# Fitting a nanobody to a cupin surface

The surface this nanobody covers belongs to a cupin domain-containing protein from Negativicutes. It includes a pocket with both hydrophobic and polar lining, a glycine-rich stretch of helix and loop, a pair of arginines, and the tyrosine and alanine that end the chain.

The target sequence: MIKRAGTFNEEIRPNMLGGKGEVKLMHLMEGGEFQGKGRLFSINTIKPGCSIGSHQHKGDVEAYYVLKGEATYYDNGERTILKPGDMAFTDNMQSHGIENEGTEDVEVLALILYA

The starting nanobody: EVQLVESGGGLVQPGGSLRLSCAASGFTLDSDDIIHWVRRAPGKGEELVARLIILIGNTYYADSVKGRFTISADISKNTAYLQMNSLRVEDTAVYYCARIDLYAASGYYDDDDFHWGQGTLVTVSS

Predicted structure:
Amino acid sequence: MIKRAGTFNEEIRPNMLGGKGEVKLMHLMEGGEFQGKGRLFSINTIKPGCSIGSHQHKGDVEAYYVLKGEATYYDNGERTILKPGDMAFTDNMQSHGIENEGTEDVEVLALILYA
Amino acid sequence: EVQLVESGGGLVQPGGSLRLSCAASGFTLDSDDIIHWVRRAPGKGEELVARLIILIGNTYYADSVKGRFTISADISKNTAYLQMNSLRVEDTAVYYCARIDLYAASGYYDDDDFHWGQGTLVTVSS
Repeated sequence: MIKRAGTFNEEIRPNMLGGKGEVKLMHLMEGGEFQGKGRLFSINTIKPGCSIGSHQHKGDVEAYYVLKGEATYYDNGERTILKPGDMAFTDNMQSHGIENEGTEDVEVLALILYA
Repeated sequence: EVQLVESGGGLVQPGGSLRLSCAASGFTLDSDDIIHWVRRAPGKGEELVARLIILIGNTYYADSVKGRFTISADISKNTAYLQMNSLRVEDTAVYYCARIDLYAASGYYDDDDFHWGQGTLVTVSS
């Protein structure tokens, strides 16, 4: 199966996980396509002033790969900047959040796998 | 009405065993369900103790209970279980079962996306 550009399901999440503003998720995979092994494969677009609130992963793991823009990233509360080409991995029982404090859109490729 | 009802809690001595049950009503447990057992000790946050992804039989256990606790489900009885062996004082908590559909779990979710039971108290004391 091939999914063509422009055909993906998109979702806008206000105050995502306690964050600011809105985050757009473009789902590259959905539902049964994960075969019970994961739950997220998406491109998340975070406009200036928007964020995904800090949250803990319990029984799963998440990777963010930055496609565009510079993101403020909180790694167990420790603030750092992620740039295009950087990848952040949050292991089981770790926490993370991501915020756009810049002036350009931030885009990240996000993957959640069950542990 | 969709409902989960926990049972099987109580007072037990260290080293003892209990089996918690989580009976579903108003819906049928099936292969598309994910079952959580979550506990809250007094003055503590919530801890995910165990998770079962029914579709593939995948289990997750917190390090604090691994090797001592076993999560399972019996779809024919519409019930999930937590077998707790070699209980310790630190296992004292209210235990909740929670359920989310595998497709509803697709993406990001929070506690409000689950159906929650009311909890059952487990007290481990000599």

Residues are numbered sequentially along each chain, without an antibody numbering scheme. Every structure and outcome here is a computed prediction, and none has been confirmed by experiment. Each step makes one or two substitutions in the best design so far, called the parent.

## CDR2 and CDR3 around the target's C-terminus

Does N58Y+A105W improve recognition of the target? No, predicted recognition worsens sharply. In the parent, N58 of CDR2 grazes the target's A115, and A105 of CDR3 brushes target R39 and Y114. With both enlarged to aromatics, the nanobody cannot be placed reliably. Crowding is plausible, though neither substitution can be singled out.

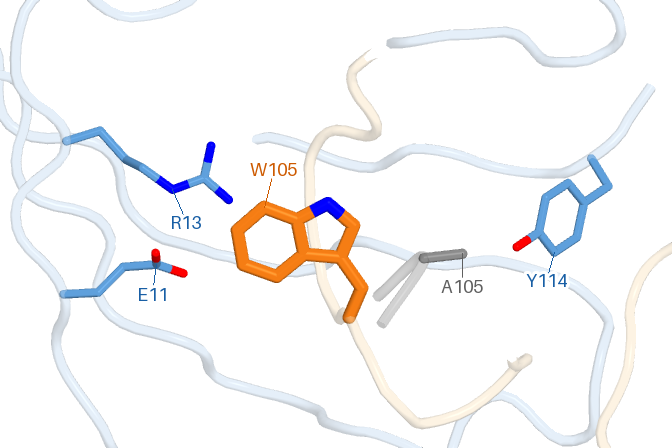
A105W near target E11, R13 and Y114, with the old side chain in gray, the new one in orange and target residues in blue. These views use one predicted model apiece and draw its polar contacts as dashes; the text counts only contacts that most of the models share.

Is the I53V+A104P variant a poorer binder than the parent? No, it is predicted to bind better, and it becomes the parent. In CDR2, I53 rests against target Y114, which the shorter valine only skims. In CDR3, A104 has no lasting contact, whereas proline lies against target R39.

Nearby, binder I34 now meets target Y114, the L102 backbone hydrogen-bonds to that tyrosine, and N58 bonds to the backbone of target A115. Some contacts disappear, including binder R51's with Y114. Proline may hold the loop in a useful shape, but this step cannot apportion the credit.

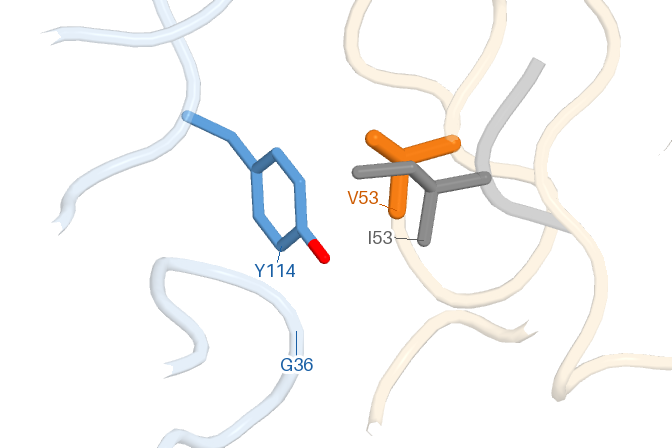
I53V beside target G36 and Y114.

Is binding lost with L102V+Y103N? Yes, predicted binding declines steeply. Besides its backbone bond, the parent's L102 contacts target G36 and Y114. Its CDR3 neighbor Y103 lies across target G31, G32, F34 and G36, bonding to the G36 backbone. The variant yields no trustworthy complex. Glycines leave backbone exposed for a flat ring to cover, and the smaller side chains probably cover less.

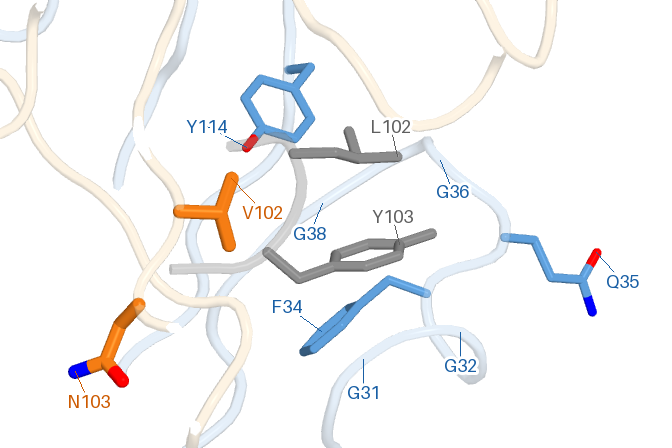
L102V+Y103N laid onto the parent's pose, with target G31, G32, F34, G36 and Y114.

## The base of CDR3 and neighboring CDR1

Does I100S confer better recognition? Yes, modelled recognition improves, and the serine is carried forward. Neither residue at this CDR3 position keeps in touch with the target, so the contacts do not explain why the small polar one does better.

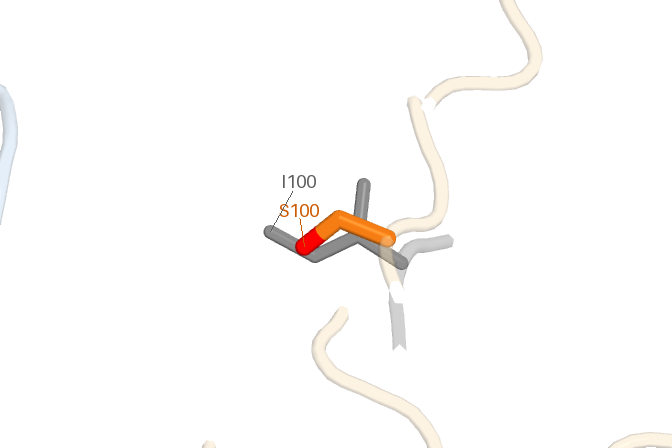
I100S, with no target residue close enough to draw.

Does I34V+D101P make a poorer binder? No, a better one is predicted, and both substitutions join the parent. Position 34 in CDR1 leans on target Y114 before and after, while position 101 in CDR3 only grazes it. Binder R51 regains its contact with that tyrosine. The gain might come from a stiffer loop, the removal of a charge or a neater fit around the ring.

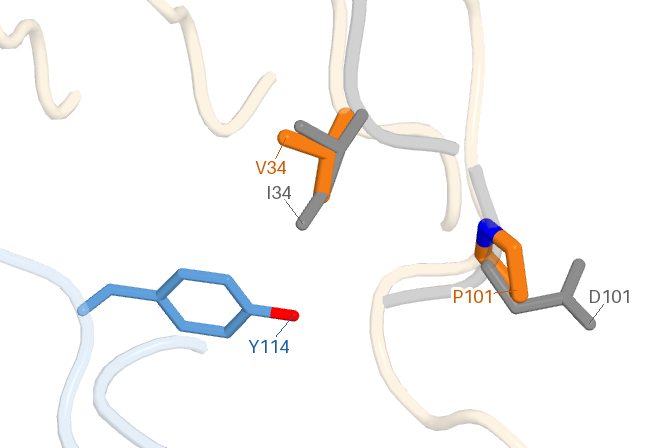
I34V+D101P around target Y114.

## The CDR3 tip and the pocket

Is binding lost with S106T+Y109R? Yes, computed binding declines. Serine and threonine at 106 both sit against target R13. Binder Y109 rests on target R39 and hydrogen-bonds to Y114. Arginine instead forms a salt bridge with target D60 and bonds to the K58 backbone, but brings positive charge close to R39. Binder D110 also loses its salt bridge to target R13. These costs may outweigh the new bonds.

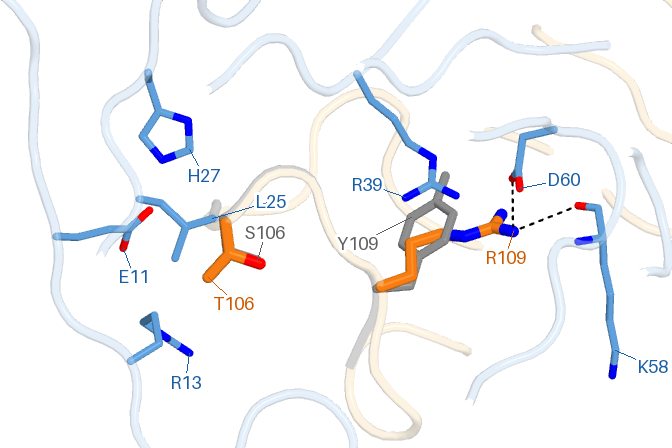
S106T+Y109R among target R13, R39, K58 and D60.

Does A105Y+Y109E improve recognition? No, it is predicted to be much worse. Tyrosine at 105 makes only glancing contact with target E11, as alanine does. Glutamate at 109 stays against target R39, but gives up the bond to Y114 and sits near the negative D60. Binder Y108 also loses its bond to target Y64. With opposite target charges beside it, position 109 may be awkward for a charge of either sign.

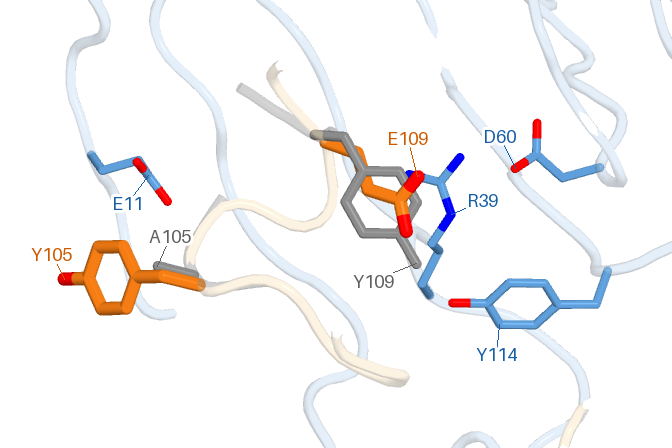
A105Y+Y109E with target E11, R39, D60 and Y114.

Is the I56M+Y108R variant a poorer binder? Yes, a far poorer one in the prediction. Methionine at 56 in CDR2 keeps the contact with target G36 and adds Q35. The parent's Y108 fills the target pocket, touching M16, L17, L25, L40, E62 and I112 and hydrogen-bonding to N44, E62 and Y64.

Arginine forms a salt bridge with E62 and bonds to target H55 and Y64, but loses L25, L40 and N44. Binder N58 also releases target A115. A flexible charged chain seems a poor stand-in for the ring, although I56M could contribute.

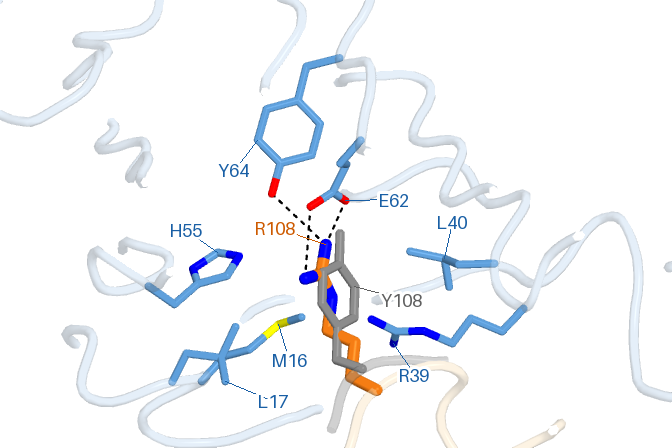
Y108R among target M16, L17, L40, H55, E62 and Y64.

## Contacts with the target's backbone

Is binding lost with N58E+Y103W? Yes, predicted binding falls a long way. Glutamate at 58 loses asparagine's bond to the backbone of target A115 and finds no stable partner, perhaps because it cannot donate a hydrogen bond. Tryptophan at 103 bonds to the backbone of target G31 and G38 and reaches R39, but leaves F34 and G36. Either change could be responsible.

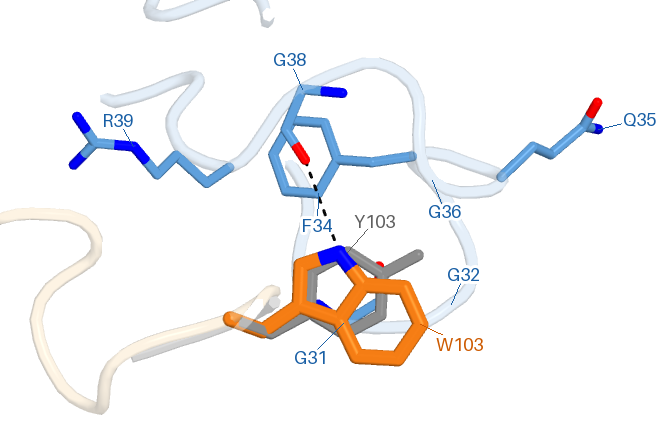
Y103W beside target G31, G32, F34, G36, G38 and R39.

Does R51L give better recognition? No, modelled recognition worsens. This CDR2 arginine hydrogen-bonds to the backbone of target G59 and A115 while lying against Y114. Leucine merely touches G59, and its side chain cannot make those bonds. New contacts from binder V53 to target G36 and from binder Y60 to target A115 apparently do not compensate.

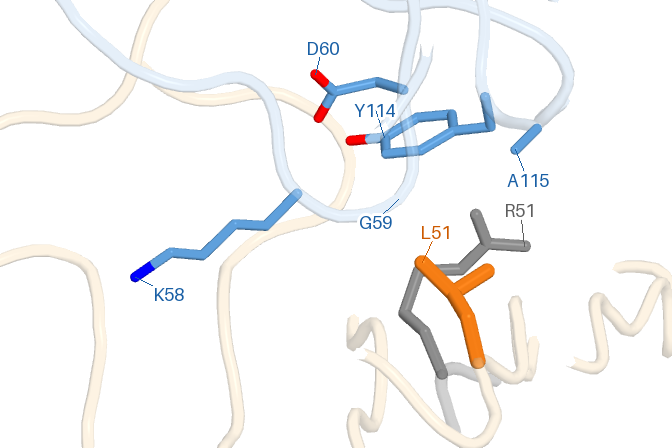
R51L with target K58, G59, D60, Y114 and A115.

## Around binder Y108 and target Y114

Is the Y108N variant a poorer binder than the parent? Yes, it is expected to be much poorer. Asparagine only brushes the pocket's hydrophobic lining and makes none of tyrosine's bonds to target N44, E62 and Y64. Binder R51 and I56 also lose their packing against target Y114 and G36, respectively. As a lone substitution, this ties the loss to position 108, where asparagine is probably too short and too polar.

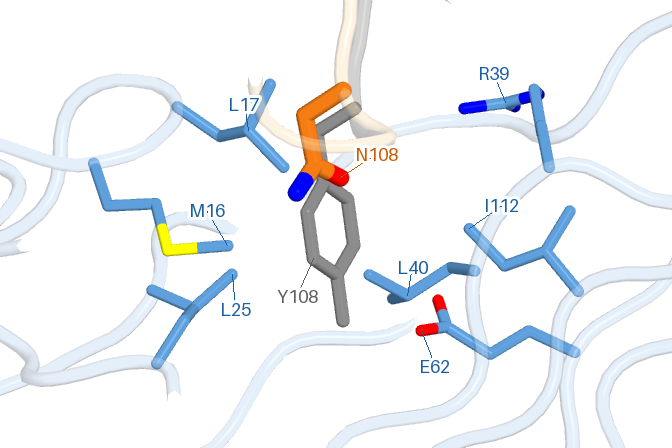
Y108N among target M16, L17, L25, L40, E62 and I112.

Is binding lost with V53I? No, predicted binding is preserved, and the parent keeps its valine. Both side chains rest on target Y114, though with isoleucine restored, binder V34 and R51 no longer do. The tie suggests that A104P drove the earlier gain from I53V+A104P, although the surrounding design has since changed.

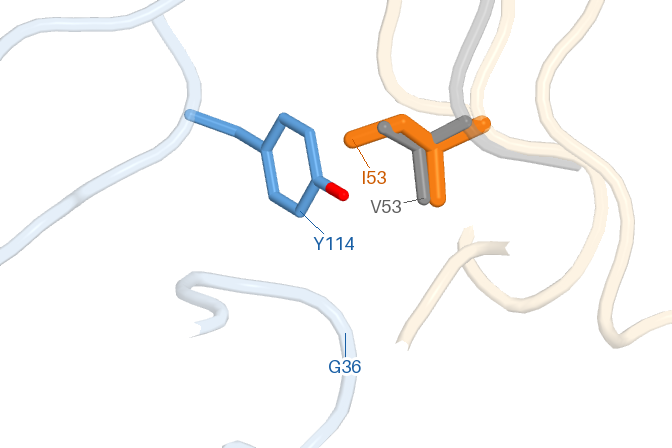
V53I beside target G36 and Y114.

Does V34R improve recognition? No, computed recognition worsens greatly. The CDR1 arginine still touches target Y114, but places its charge near target R39. Binder R51 and V53 come away from Y114, and binder Y108 loses its bond to target Y64. Repulsion and bulk probably disturb a cluster that a compact valine fits.

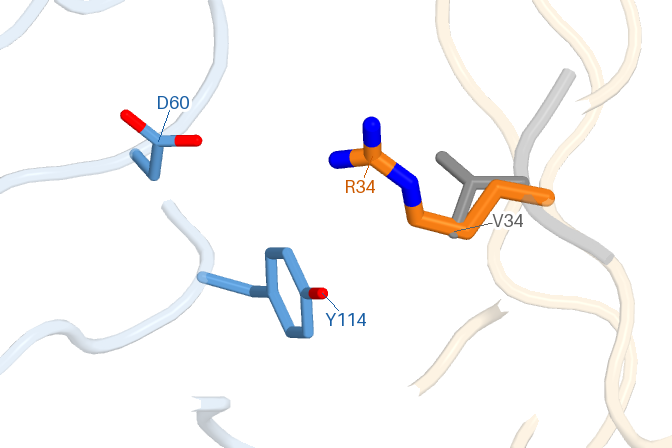
V34R with target D60 and Y114.

## CDR3 along the glycine-rich stretch

Does Y103D+Y109D make a poorer binder? Yes, a far poorer one is predicted, with no dependable placement on the target. The pair removes the ring covering the target's G31 to G36 stretch and the ring resting on target R39. Short, charged aspartates are unlikely to replace either surface, and the one at 109 might also repel target D60.

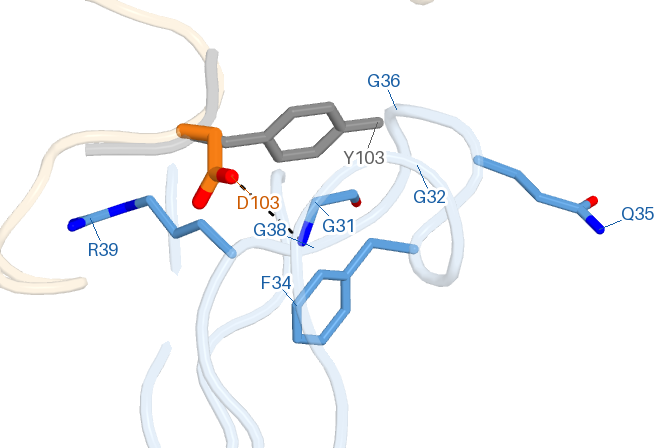
Y103D beside target G31, G32, F34, G36 and R39.

Is binding lost with L102V+Y103R? Yes, modelled binding drops sharply. Valine at 102 keeps its backbone bond and packing with target Y114 but no longer reaches G36. Arginine at 103 touches only target G31, surrendering G32, F34 and G36 along with the hydrogen bond. Binder V53 picks up G36, yet the thinner coverage of this stretch is a likely cause.

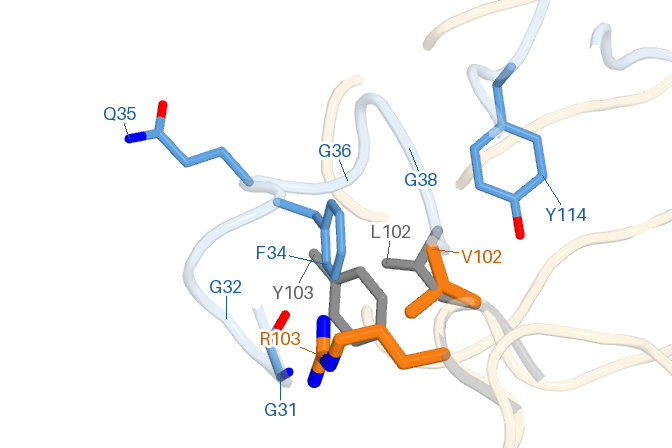
L102V+Y103R with target G31, G32, F34, G36 and Y114.

## The pocket and its neighboring arginines

Does S106Y+Y108V confer improved recognition? No, predicted recognition worsens. Valine at 108 retains only target M16 and L17 and loses the pocket's hydrogen bonds. Tyrosine at 106 keeps serine's contact with target R13 and adds E11. The decline is milder than with Y108N, perhaps because valine is hydrophobic or because the new tyrosine offsets some of the loss.

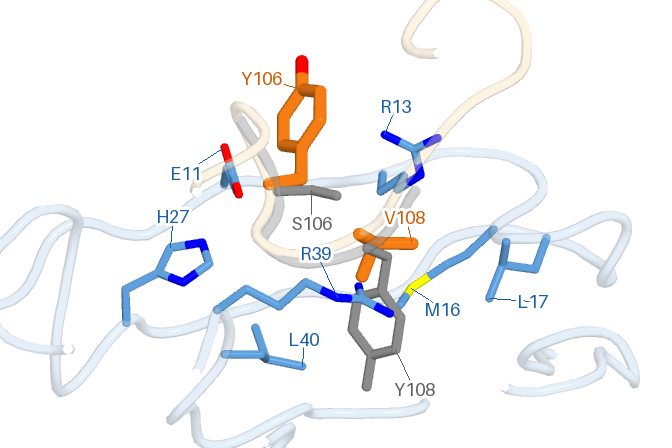
S106Y+Y108V among target E11, R13, M16, L17 and L40.

Is the L102V+Y108F variant a poorer binder? Yes, it is predicted to be far poorer. Phenylalanine keeps the hydrophobic pocket contacts but lacks the hydroxyl that bonds to target N44, E62 and Y64. It is tempting to blame that alone, yet valine at 108 also lacks those bonds and its variant suffers less. L102V again loses target G36, and every variant containing it fares badly, so it may share the responsibility.

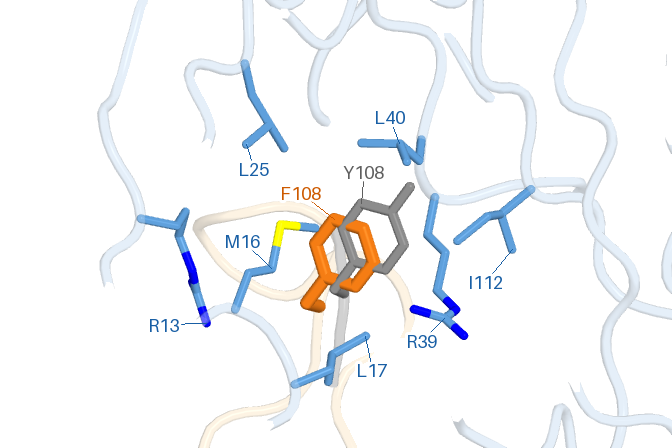
Y108F among target M16, L17, L25, L40 and I112.

Is binding lost with P104D? Yes, computed binding declines heavily. Proline simply rests on target R39. Aspartate looks richer, with a salt bridge to R39, backbone bonds to target R13 and R39, and contact with L40. Further along the loop, however, binder S106 leaves R13, binder G107 loses its bond to R39, and binder Y108 loses target L25. Proline's value may lie in shaping CDR3 so that its neighbors fit.

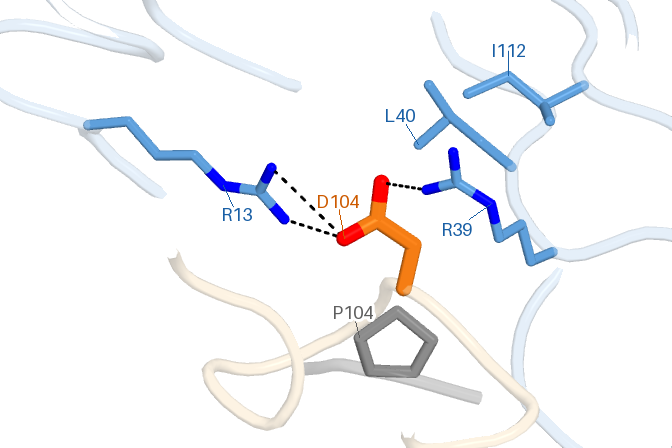
P104D with target R13, R39, L40 and I112.

## The whole interface

The best design carries I34V+I53V+I100S+D101P+A104P. It is predicted to bind far better than the starting nanobody, and its interface is modelled with confidence.

Its sequence: EVQLVESGGGLVQPGGSLRLSCAASGFTLDSDDVIHWVRRAPGKGEELVARLVILIGNTYYADSVKGRFTISADISKNTAYLQMNSLRVEDTAVYYCARSPLYPASGYYDDDDFHWGQGTLVTVSS

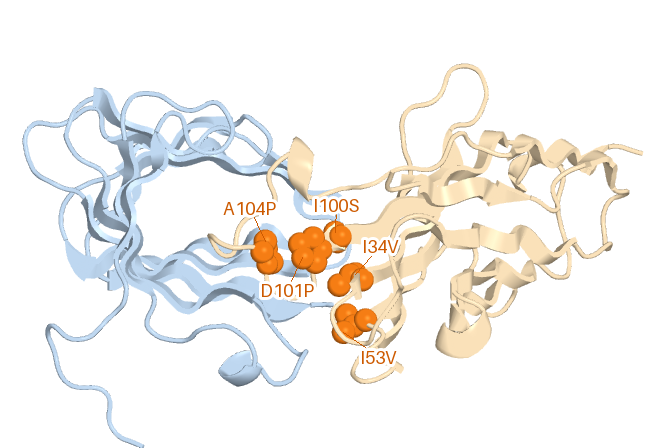
The final complex, with the target in pale blue, the binder in pale orange and side chains that differ from the start as orange spheres.

The predictions favor a binder with tyrosine at 108, its ring against the pocket's hydrophobic lining and its hydroxyl reaching target N44, E62 and Y64. They also favor leucine at 102 and tyrosine at 103 over the glycine-rich stretch, asparagine at 58 by target A115, and an uncharged tyrosine at 109, though that evidence comes from paired substitutions.

Around target Y114, the preferred binder residues are a compact hydrophobic one at 34, valine or isoleucine at 53, and arginine at 51 to bond with the target's backbone. Within CDR3, the predictions favor proline at 104 and serine at 100, with proline at 101 helpful in combination with valine at 34.

They argue against putting positive charge beside target R39, shrinking the interface tyrosines, or installing large aromatics at 58 and 105 together. On this surface, a new salt bridge is not predicted to pay when it costs the packing and hydrogen bonds already in place.